Side-chain swaps in a minibinder for GrpE

The target is protein GrpE from Bacteroidales.

Target sequence: MESNENVKVEEEVKDTPLTEETNNEVNNPESAAEEQTEEKVLTEEEKLQAELAAAKAEIDELKNQMLYKQAEFENFRKRTLKEKAELIDTAGGRVLKNFLPVMDDMERAMANMEKAEDVAAVKEGVALIIDKFVKALASEGVAKMDVVGKDFDADLHEAVAMVPGMGEDNKNKVIDCVQTGYMIKDKVLRHAKVAVGQ

Starting binder: DDDDDDDDDEIRREIKERFRDILRLFRKAIDDLRDLIKLVEKIIDDDDDDDDDDKKNLRKVLEDLKSAERKLEKLSKAVEEELDDD

Co-folded model of the target and the binder:
């Protein structure tokens, strides 16, 4: 980024205190020949110093190129690892999403049993199975959304009904959850179907 | 030309392990559902009053439990087929 100020401080040897006149024309055959000879014939030390400076500049440029390539590689590596993790999560998520209708059937069964007063053993059995399924889903990173009373959020929720007459403080809030939404880690596995206050 | 297929094999192993864990869960769930279905069927058969609202509700519960079992059996079979693919 700030590599353009690596100034080569190798100044040429100033044994030519000479004036700038020599740049414009050849004034004197003898003097021009000597000047030309001296200007063209650098000492071996001066040539080696110039070659060293050029080599150092090339090394610095290659180092900068290498640092840039290294950063590109690390960014690519991080992106690739993230994509692999998402592929694994997506594969499991599709199977778990197809399991959610089983949860829906079990929850509907529980709702129907709460209307039947004399079946406590069946109610306990269904509740136990639901608890086992919730825990199994949690072990795979799947959790129910908490939606009732929250603001409607189209990224998480799907509005299937609008309910008027719930008061000003319930406008655009989730009044009821018709179908449970689920998250897998920090992603939406299934949107919640909700009734929203009007 | 790309000879880094070790990473792809590792991903496939991880996906298969997740599928095996899910399959174990589904098989246990099927067993539990079948036991519950039998309980509900026995309660319905022992009830003499056919017009009882509780019996009508239990028949709906039974339908839902059987639906859950069928969906789970179908899903378990699909997962088993994925595990058998090389």
């Amino acid at each position: 980024m700030e590599s353009n100020e690596n100034v080569k401080v190798e100044e040429e040897v100033k044994d030519t205190p000479l004036t700038e006149e020599t740049n414009n024309e050849v004034n004197n055959p003898e003097s021009a020949a000597e000047e030309q000879t001296e200007e063209k014939v650098l000492t071996e030390e001066e040539k080696l110093q110039a070659e060293l400076a050029a080599a150092k500049a090339e090394i610095d440029e290659l180092k900068n190129q290498m640092l840039y390539k290294q950063a590109e590689f690390e960014n690519f590596r991080k992106r690739t690892l993230k994509e692999k993790a998402e592929l694994i999560d997506t594969a499991g998520g599709r199977v778990l999403k197809n399991f959610l209708p089983v949860m829906d059937d079990m929850e509907r069964a529980m709702a129907n049993m709460e209307k039947a007063e004399d079946v406590a053993a069946v109610k306990e059995g269904v509740a136990l199975i639901i608890d086992k399924f919730v825990k199994a889903l949690a072990s795979e990173g799947v959790a129910k959304m908490d939606v009732v009373g929250k603001d409607f959020d189209a990224d998480l929720h799907e509005a299937v009904a609008m309910v008027p007459g719930m008061g000003e403080d319930n406008k655009n809030k989730v009044i009821d959850c018709v179908q449970t939404g689920y998250m897998i880690k920090d992603k939406v596995l299934r949107h919640a179907k909700v009734a929203v206050g009007q | 030309d790309d000879d880094d297929d070790d990473d792809d094999d590792e991903i496939r192993r991880e996906i298969k392990e997740r599928f095996r864990d899910i399959l174990r869960l589904f098989r246990k769930a099927i067993d539990d559902l079948r036991d519950l279905i039998k309980l509900v069927e026995k309660i319905i058969d022992d009830d003499d009053d056919d017009d009882d609202d509780d019996k009508k509700n239990l028949r709906k519960v039974l339908e839902d439990l059987k639906s859950a079992e069928r969906k789970l059996e179908k899903l378990s079979k699909a997962v088993e087929e994925e595990l058998d693919d090389d």

All structures and outcomes here are computed predictions, not laboratory measurements.

What does N57Y, in the binder's second helix, do to the starting design?

Result: Computed binding goes up. Asn57 only grazes the target's Asn112, Lys115 and Ala116, whereas Tyr57 rests against Lys115 and Ala116 at the end of a target helix. The broad ring probably covers surface that the short amide cannot. This variant becomes the parent, the best design so far, on which further swaps are made and judged.

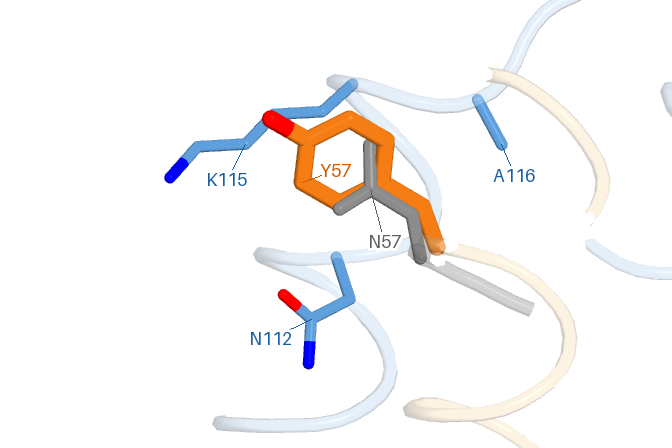
N57Y beside the target's Asn112, Lys115 and Ala116, with the old side chain gray, the new one orange and target residues blue. Dashes in these pictures mark polar contacts in a single prediction; a bond that most other predictions lack is treated as absent in the text.

How does V61I, one turn along that helix, compare?

Result: The variant ranks worse. Val61 fits against the target's Ala109, Asn112 and Met113, while Ile61 keeps the last two and loses Ala109. The binder's Ile22 and Leu58 also give up hydrophobic contacts. The extra carbon may disturb a close fit, and the parent stays.

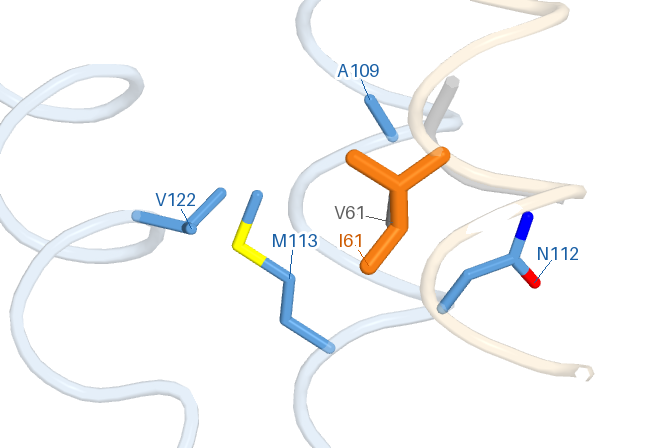
V61I with the target's Ala109, Asn112, Met113 and Val122.

What happens with I15Y + L58F + D64R, spread over both helices?

Result: The design is far less likely to bind, by the model, which finds no reliable placement for it. In the parent, Ile15 lies against the target's Ile88 and Ala91, and Leu58 against its Met113, Val119 and Val122. Binder Asp64 forms a salt bridge with target Arg108. Larger rings could crowd the hydrophobic sites, and Arg64 would face a like charge, but the swaps cannot be judged separately. All are dropped.

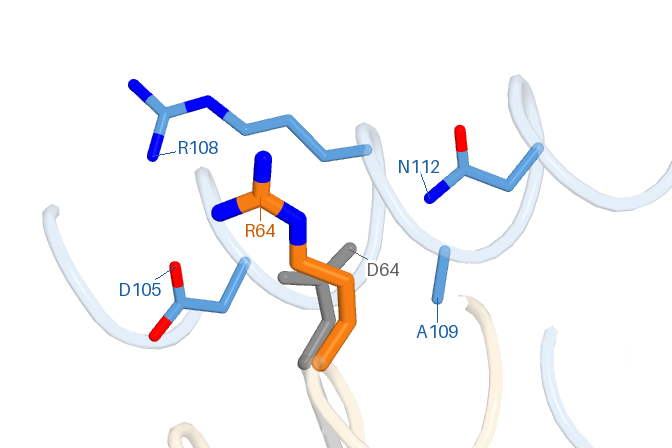
D64R with the target's Asp105, Arg108, Ala109 and Asn112.

How does the binder fare with R18K + D32N + D64G?

Result: The modelled interaction gets weaker. Lys18 keeps the salt bridge to the target's Glu140 but loses Arg18's hydrogen bond to that residue's backbone. Asn32 still touches target Ile129 but has no charge to pair with Lys132. Gly64 gives up Asp64's contacts with the target's Arg108, Ala109 and Asn112. Any of these losses could contribute, and the parent is kept.

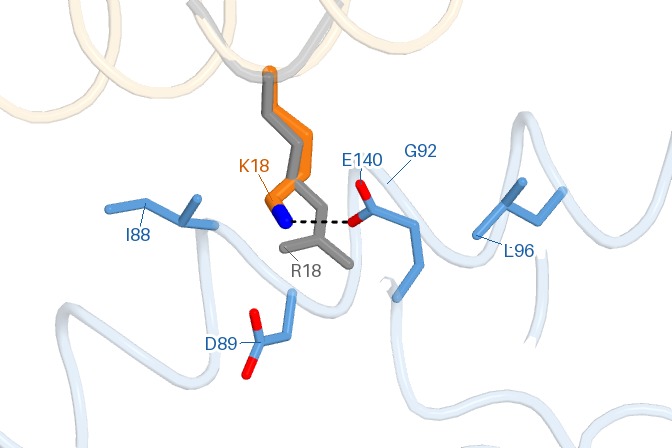
R18K with the target's Ile88, Asp89, Gly92 and Glu140.

What is the effect of I11V + F26M + D54T?

Result: Computed binding goes down. Val11 still meets the target's Lys84 and adds Leu87. Met26, however, only brushes target Val95, where Phe26 covers both Val95 and Phe99. Thr54 loses Asp54's hydrogen bond to the backbone of Glu117 in a target loop. The missing ring and hydrogen bond are both plausible causes, and none of the swaps is kept.

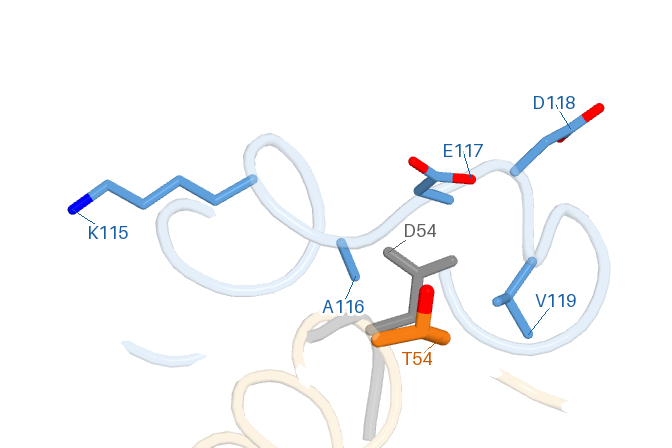
D54T with the target's Ala116, Glu117, Asp118 and Val119.

What follows from A68I, in the middle of the second helix?

Result: It ranks far worse. Ala68 sits close enough for a backbone hydrogen bond with the target's Asp105. Ile68 touches Asp105 and Met106, but that bond disappears, as do hydrophobic contacts made by the binder's Phe26, Leu33 and Leu58. The branched side chain seems to wedge the partners apart, so alanine stays.

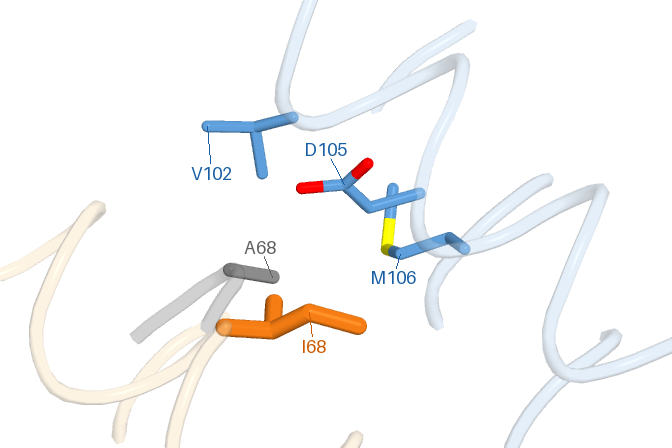
A68I with the target's Val102, Asp105 and Met106.

Where does L25F, in the first helix, leave the design?

Result: Computed binding goes up sharply. Leu25 touches only the target's Ala136 in the parent, whereas Phe25 also reaches Phe99 and Phe133. The binder's Leu33 gains contact with target Ile129 too. The ring appears to fill a hydrophobic hollow lined by aromatic side chains. This variant is the new parent.

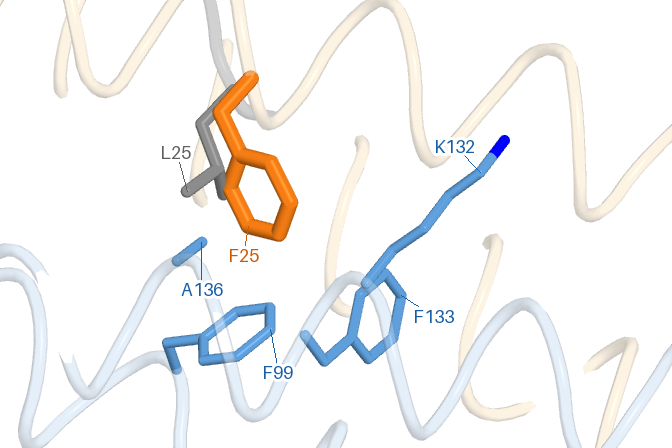
L25F with the target's Phe99, Lys132, Phe133 and Ala136.

How does D32Q, further along the first helix, perform?

Result: By the model, the variant is less likely to bind. Gln32 lies against the target's Ile129 and Lys132, but the neutral amide cannot make Asp32's salt bridge to Lys132. Asn32 lost the same pairing, which suggests that negative charge matters here. Asp32 is retained.

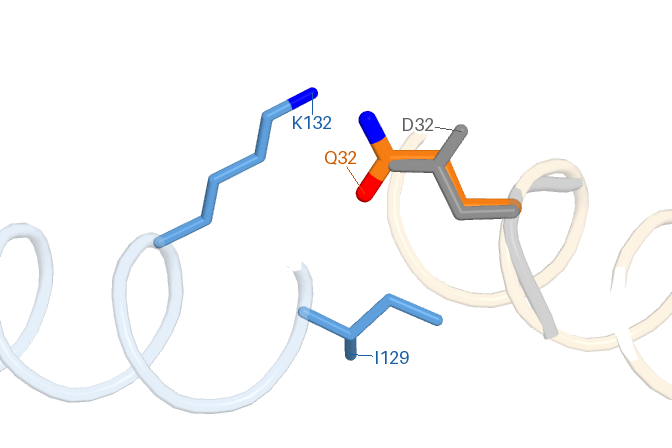
D32Q with the target's Ile129 and Lys132.

What does L65R do in the second helix?

Result: The modelled interaction gets much weaker, and the position of the binder becomes uncertain. Leu65 sits against the target's Met106 in the parent. Arginine would put a long, charged side chain into this nonpolar contact, probably at a high cost in lost hydration. The swap is discarded.

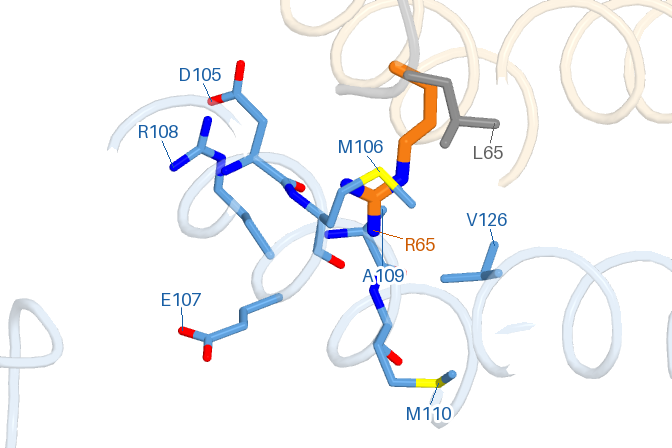
L65R, with the variant overlaid on the parent's pose, near the target's Asp105, Met106, Ala109 and Val126.

How does the model respond to L39M, late in the first helix?

Result: The ranking is about the same. Leu39 skims the target's Ala121 and Val122, and Met39 settles against Ala121. The position seems to lie on the rim of the interface, where another hydrophobic shape makes little difference. The parent stands.

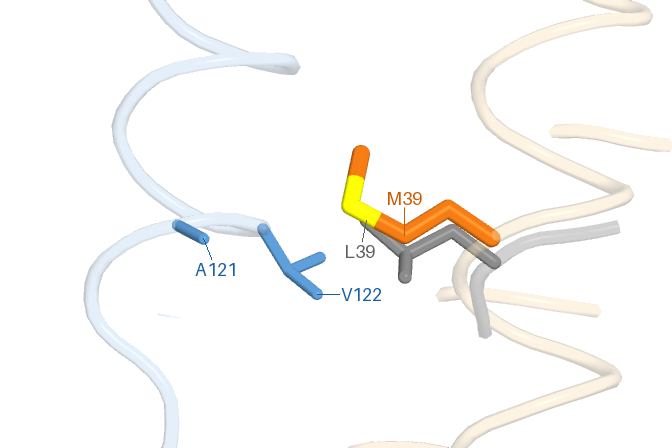
L39M with the target's Ala121 and Val122.

What comes of R18Q + A68N + L75H?

Result: Computed binding drops steeply, and no dependable complex emerges. In the parent, Arg18 forms salt bridges with the target's Asp89 and Glu140, which glutamine cannot do. Asn68 adds bulk near target Asp105, where isoleucine fared poorly. His75 puts a polar ring where Leu75 meets the target's Asn98 and Phe99. Each is a possible cause, and none is carried forward.

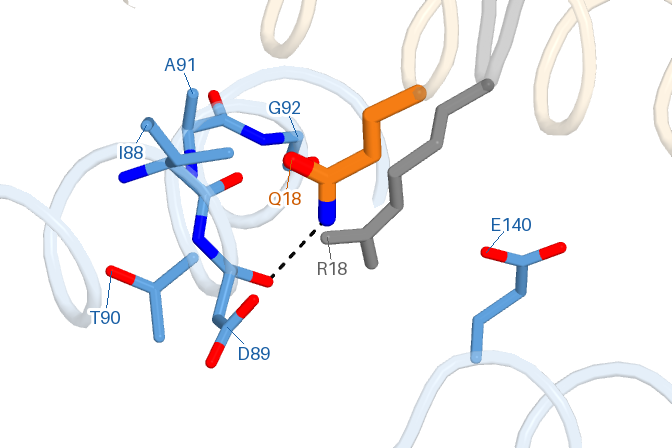
R18Q with the target's Ile88, Asp89, Gly92 and Glu140.

How does L33M + L39T + L65I compare with the parent?

Result: The modelled interaction is essentially unchanged. Met33 keeps Leu33's contacts with the target's Met106 and Ile129 and adds Phe133. Thr39 makes no lasting contact, as suits a rim position. Ile65 meets target Met106 just as leucine does, so this site appears to tolerate another nonpolar residue of similar size. The parent remains.

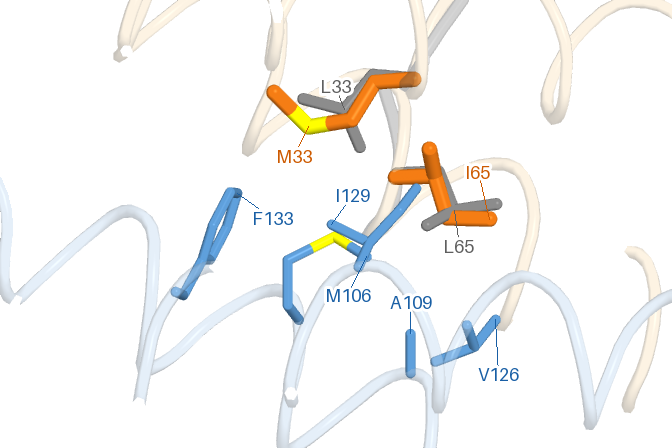
L33M and L65I with the target's Met106, Val126, Ile129 and Phe133.

What about I22Y + K60L + D64N, again across both helices?

Result: The variant is more likely to bind, by the model. Tyr22 keeps Ile22's contacts with the target's Val95 and Leu96, reaches Gly92, and hydrogen bonds to Glu140, which loses its salt bridge to binder Arg18. Leu60 touches target Asn112, as Lys60 does. Asn64 gives up the salt bridge to target Arg108 but keeps the hydrogen bonds to Asn112 and the Ala109 backbone, so that bridge seems dispensable in this combination. Tyr22 adds the most visible contacts, but its share of the gain is untested. All three swaps pass into the new parent.

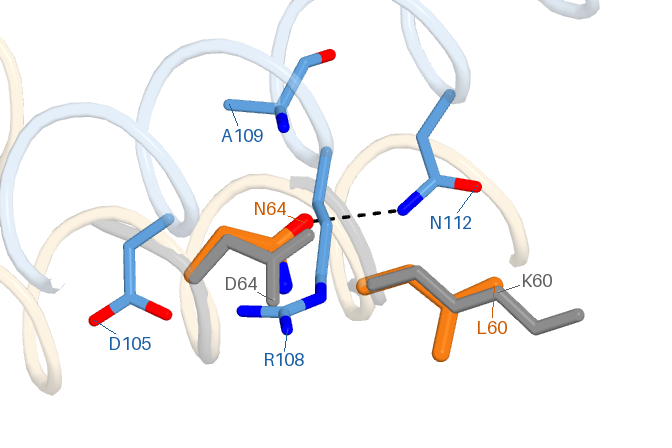
D64N and K60L with the target's Asp105, Arg108, Ala109 and Asn112.

What does D50G + D51K + V61I do to this parent?

Result: Computed binding stays about level. Positions 50 and 51 lie in the binder's connecting loop and have no persistent target contact before or after. Ile61 again loses the target's Ala109, yet the drop seen with V61I alone does not recur. The contacts do not explain the difference, which may come from the loop swaps or the changed parent. The variant is not adopted.

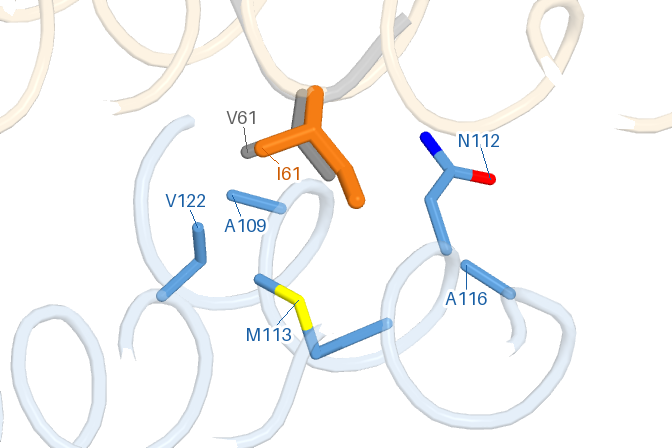
V61I with the target's Ala109, Asn112, Met113 and Ala116.

How does A29S, in the middle of the first helix, turn out?

Result: It ranks about level with the parent. Ser29 touches the target's Phe133 just as Ala29 does. Serine is presumably small enough to fit, with no evident gain from its hydroxyl. Alanine stays.

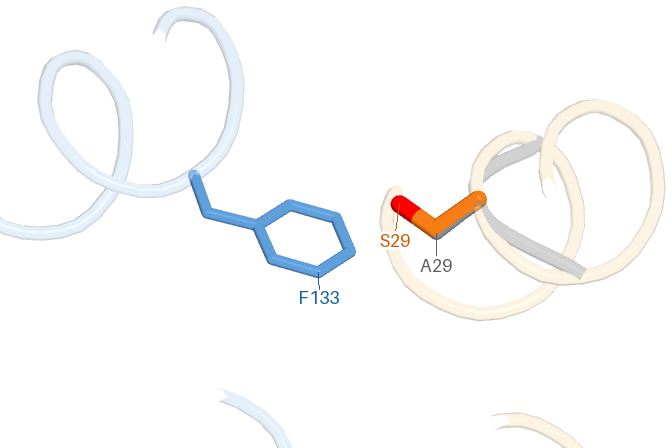
A29S with the target's Phe133.

What is the outcome of D86N, at the binder's C-terminus?

Result: The model finds the variant about as likely to bind. Neither Asp86 nor Asn86 engages the target steadily, so removing this charge probably matters little to the interface. The parent is unchanged.

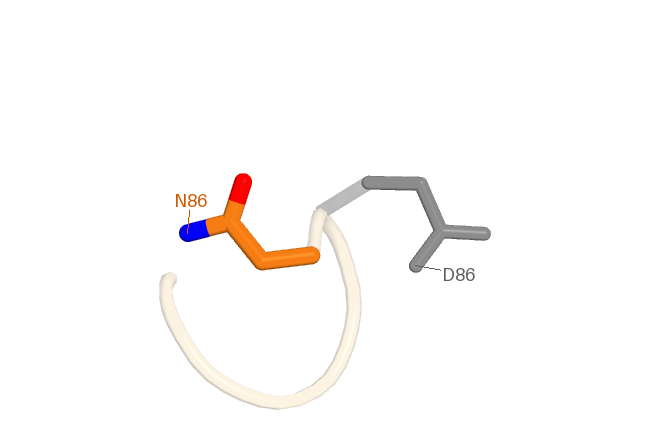
D86N, with no target residue near enough to be drawn.

How does D32E fare in the first helix?

Result: The modelled interaction holds roughly steady. Glu32 preserves both the contact with the target's Ile129 and the salt bridge to Lys132. It is about the size of glutamine, which ranked worse, so charge seems to count for more than length here. The parent keeps Asp32.

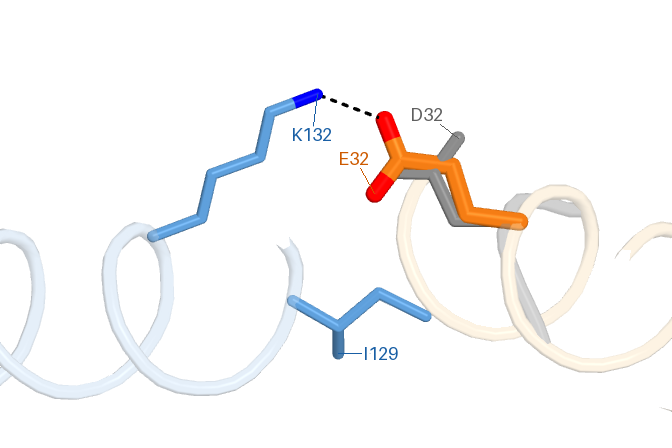
D32E with the target's Ile129 and Lys132.

The best design overall carries I22Y + L25F + N57Y + K60L + D64N. It ranks far better than the start, and its predicted interface is confident.

Final binder: DDDDDDDDDEIRREIKERFRDYLRFFRKAIDDLRDLIKLVEKIIDDDDDDDDDDKKYLRLVLENLKSAERKLEKLSKAVEEELDDD

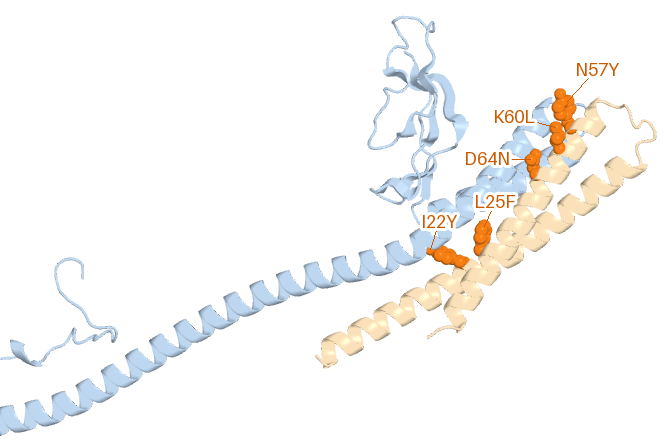
The whole final complex, with the target pale blue, the binder pale orange and the side chains that differ from the start shown as orange spheres.

The predictions favor a binder whose two helices cover the target's hydrophobic helical surface. The clearest gains come from phenylalanine at binder position 25, against the target's Phe99, Phe133 and Ala136, and tyrosine at 57, against its Lys115 and Ala116. Tyr22, Leu60 and Asn64 are favored as a set. The binder's Phe26, Leu58 and Leu75 also make hydrophobic contacts, though none was changed alone. Position 65 suits leucine or isoleucine against target Met106, and valine is the safer choice at 61.

Among the polar contacts, the model prefers an acidic residue at binder position 32 for the target's Lys132, and alanine at 68, where the backbone bonds to target Asp105. The best design also keeps hydrogen bonds from position 64 to the target's Ala109 and Asn112, and from Asp54 to its Glu117 backbone, along with Arg18's salt bridge to target Asp89. Binder positions 39 and 86 appear tolerant, and 29 accepts alanine or serine. The predictions argue against bulk at 68, arginine at 65 and a neutral amide at 32.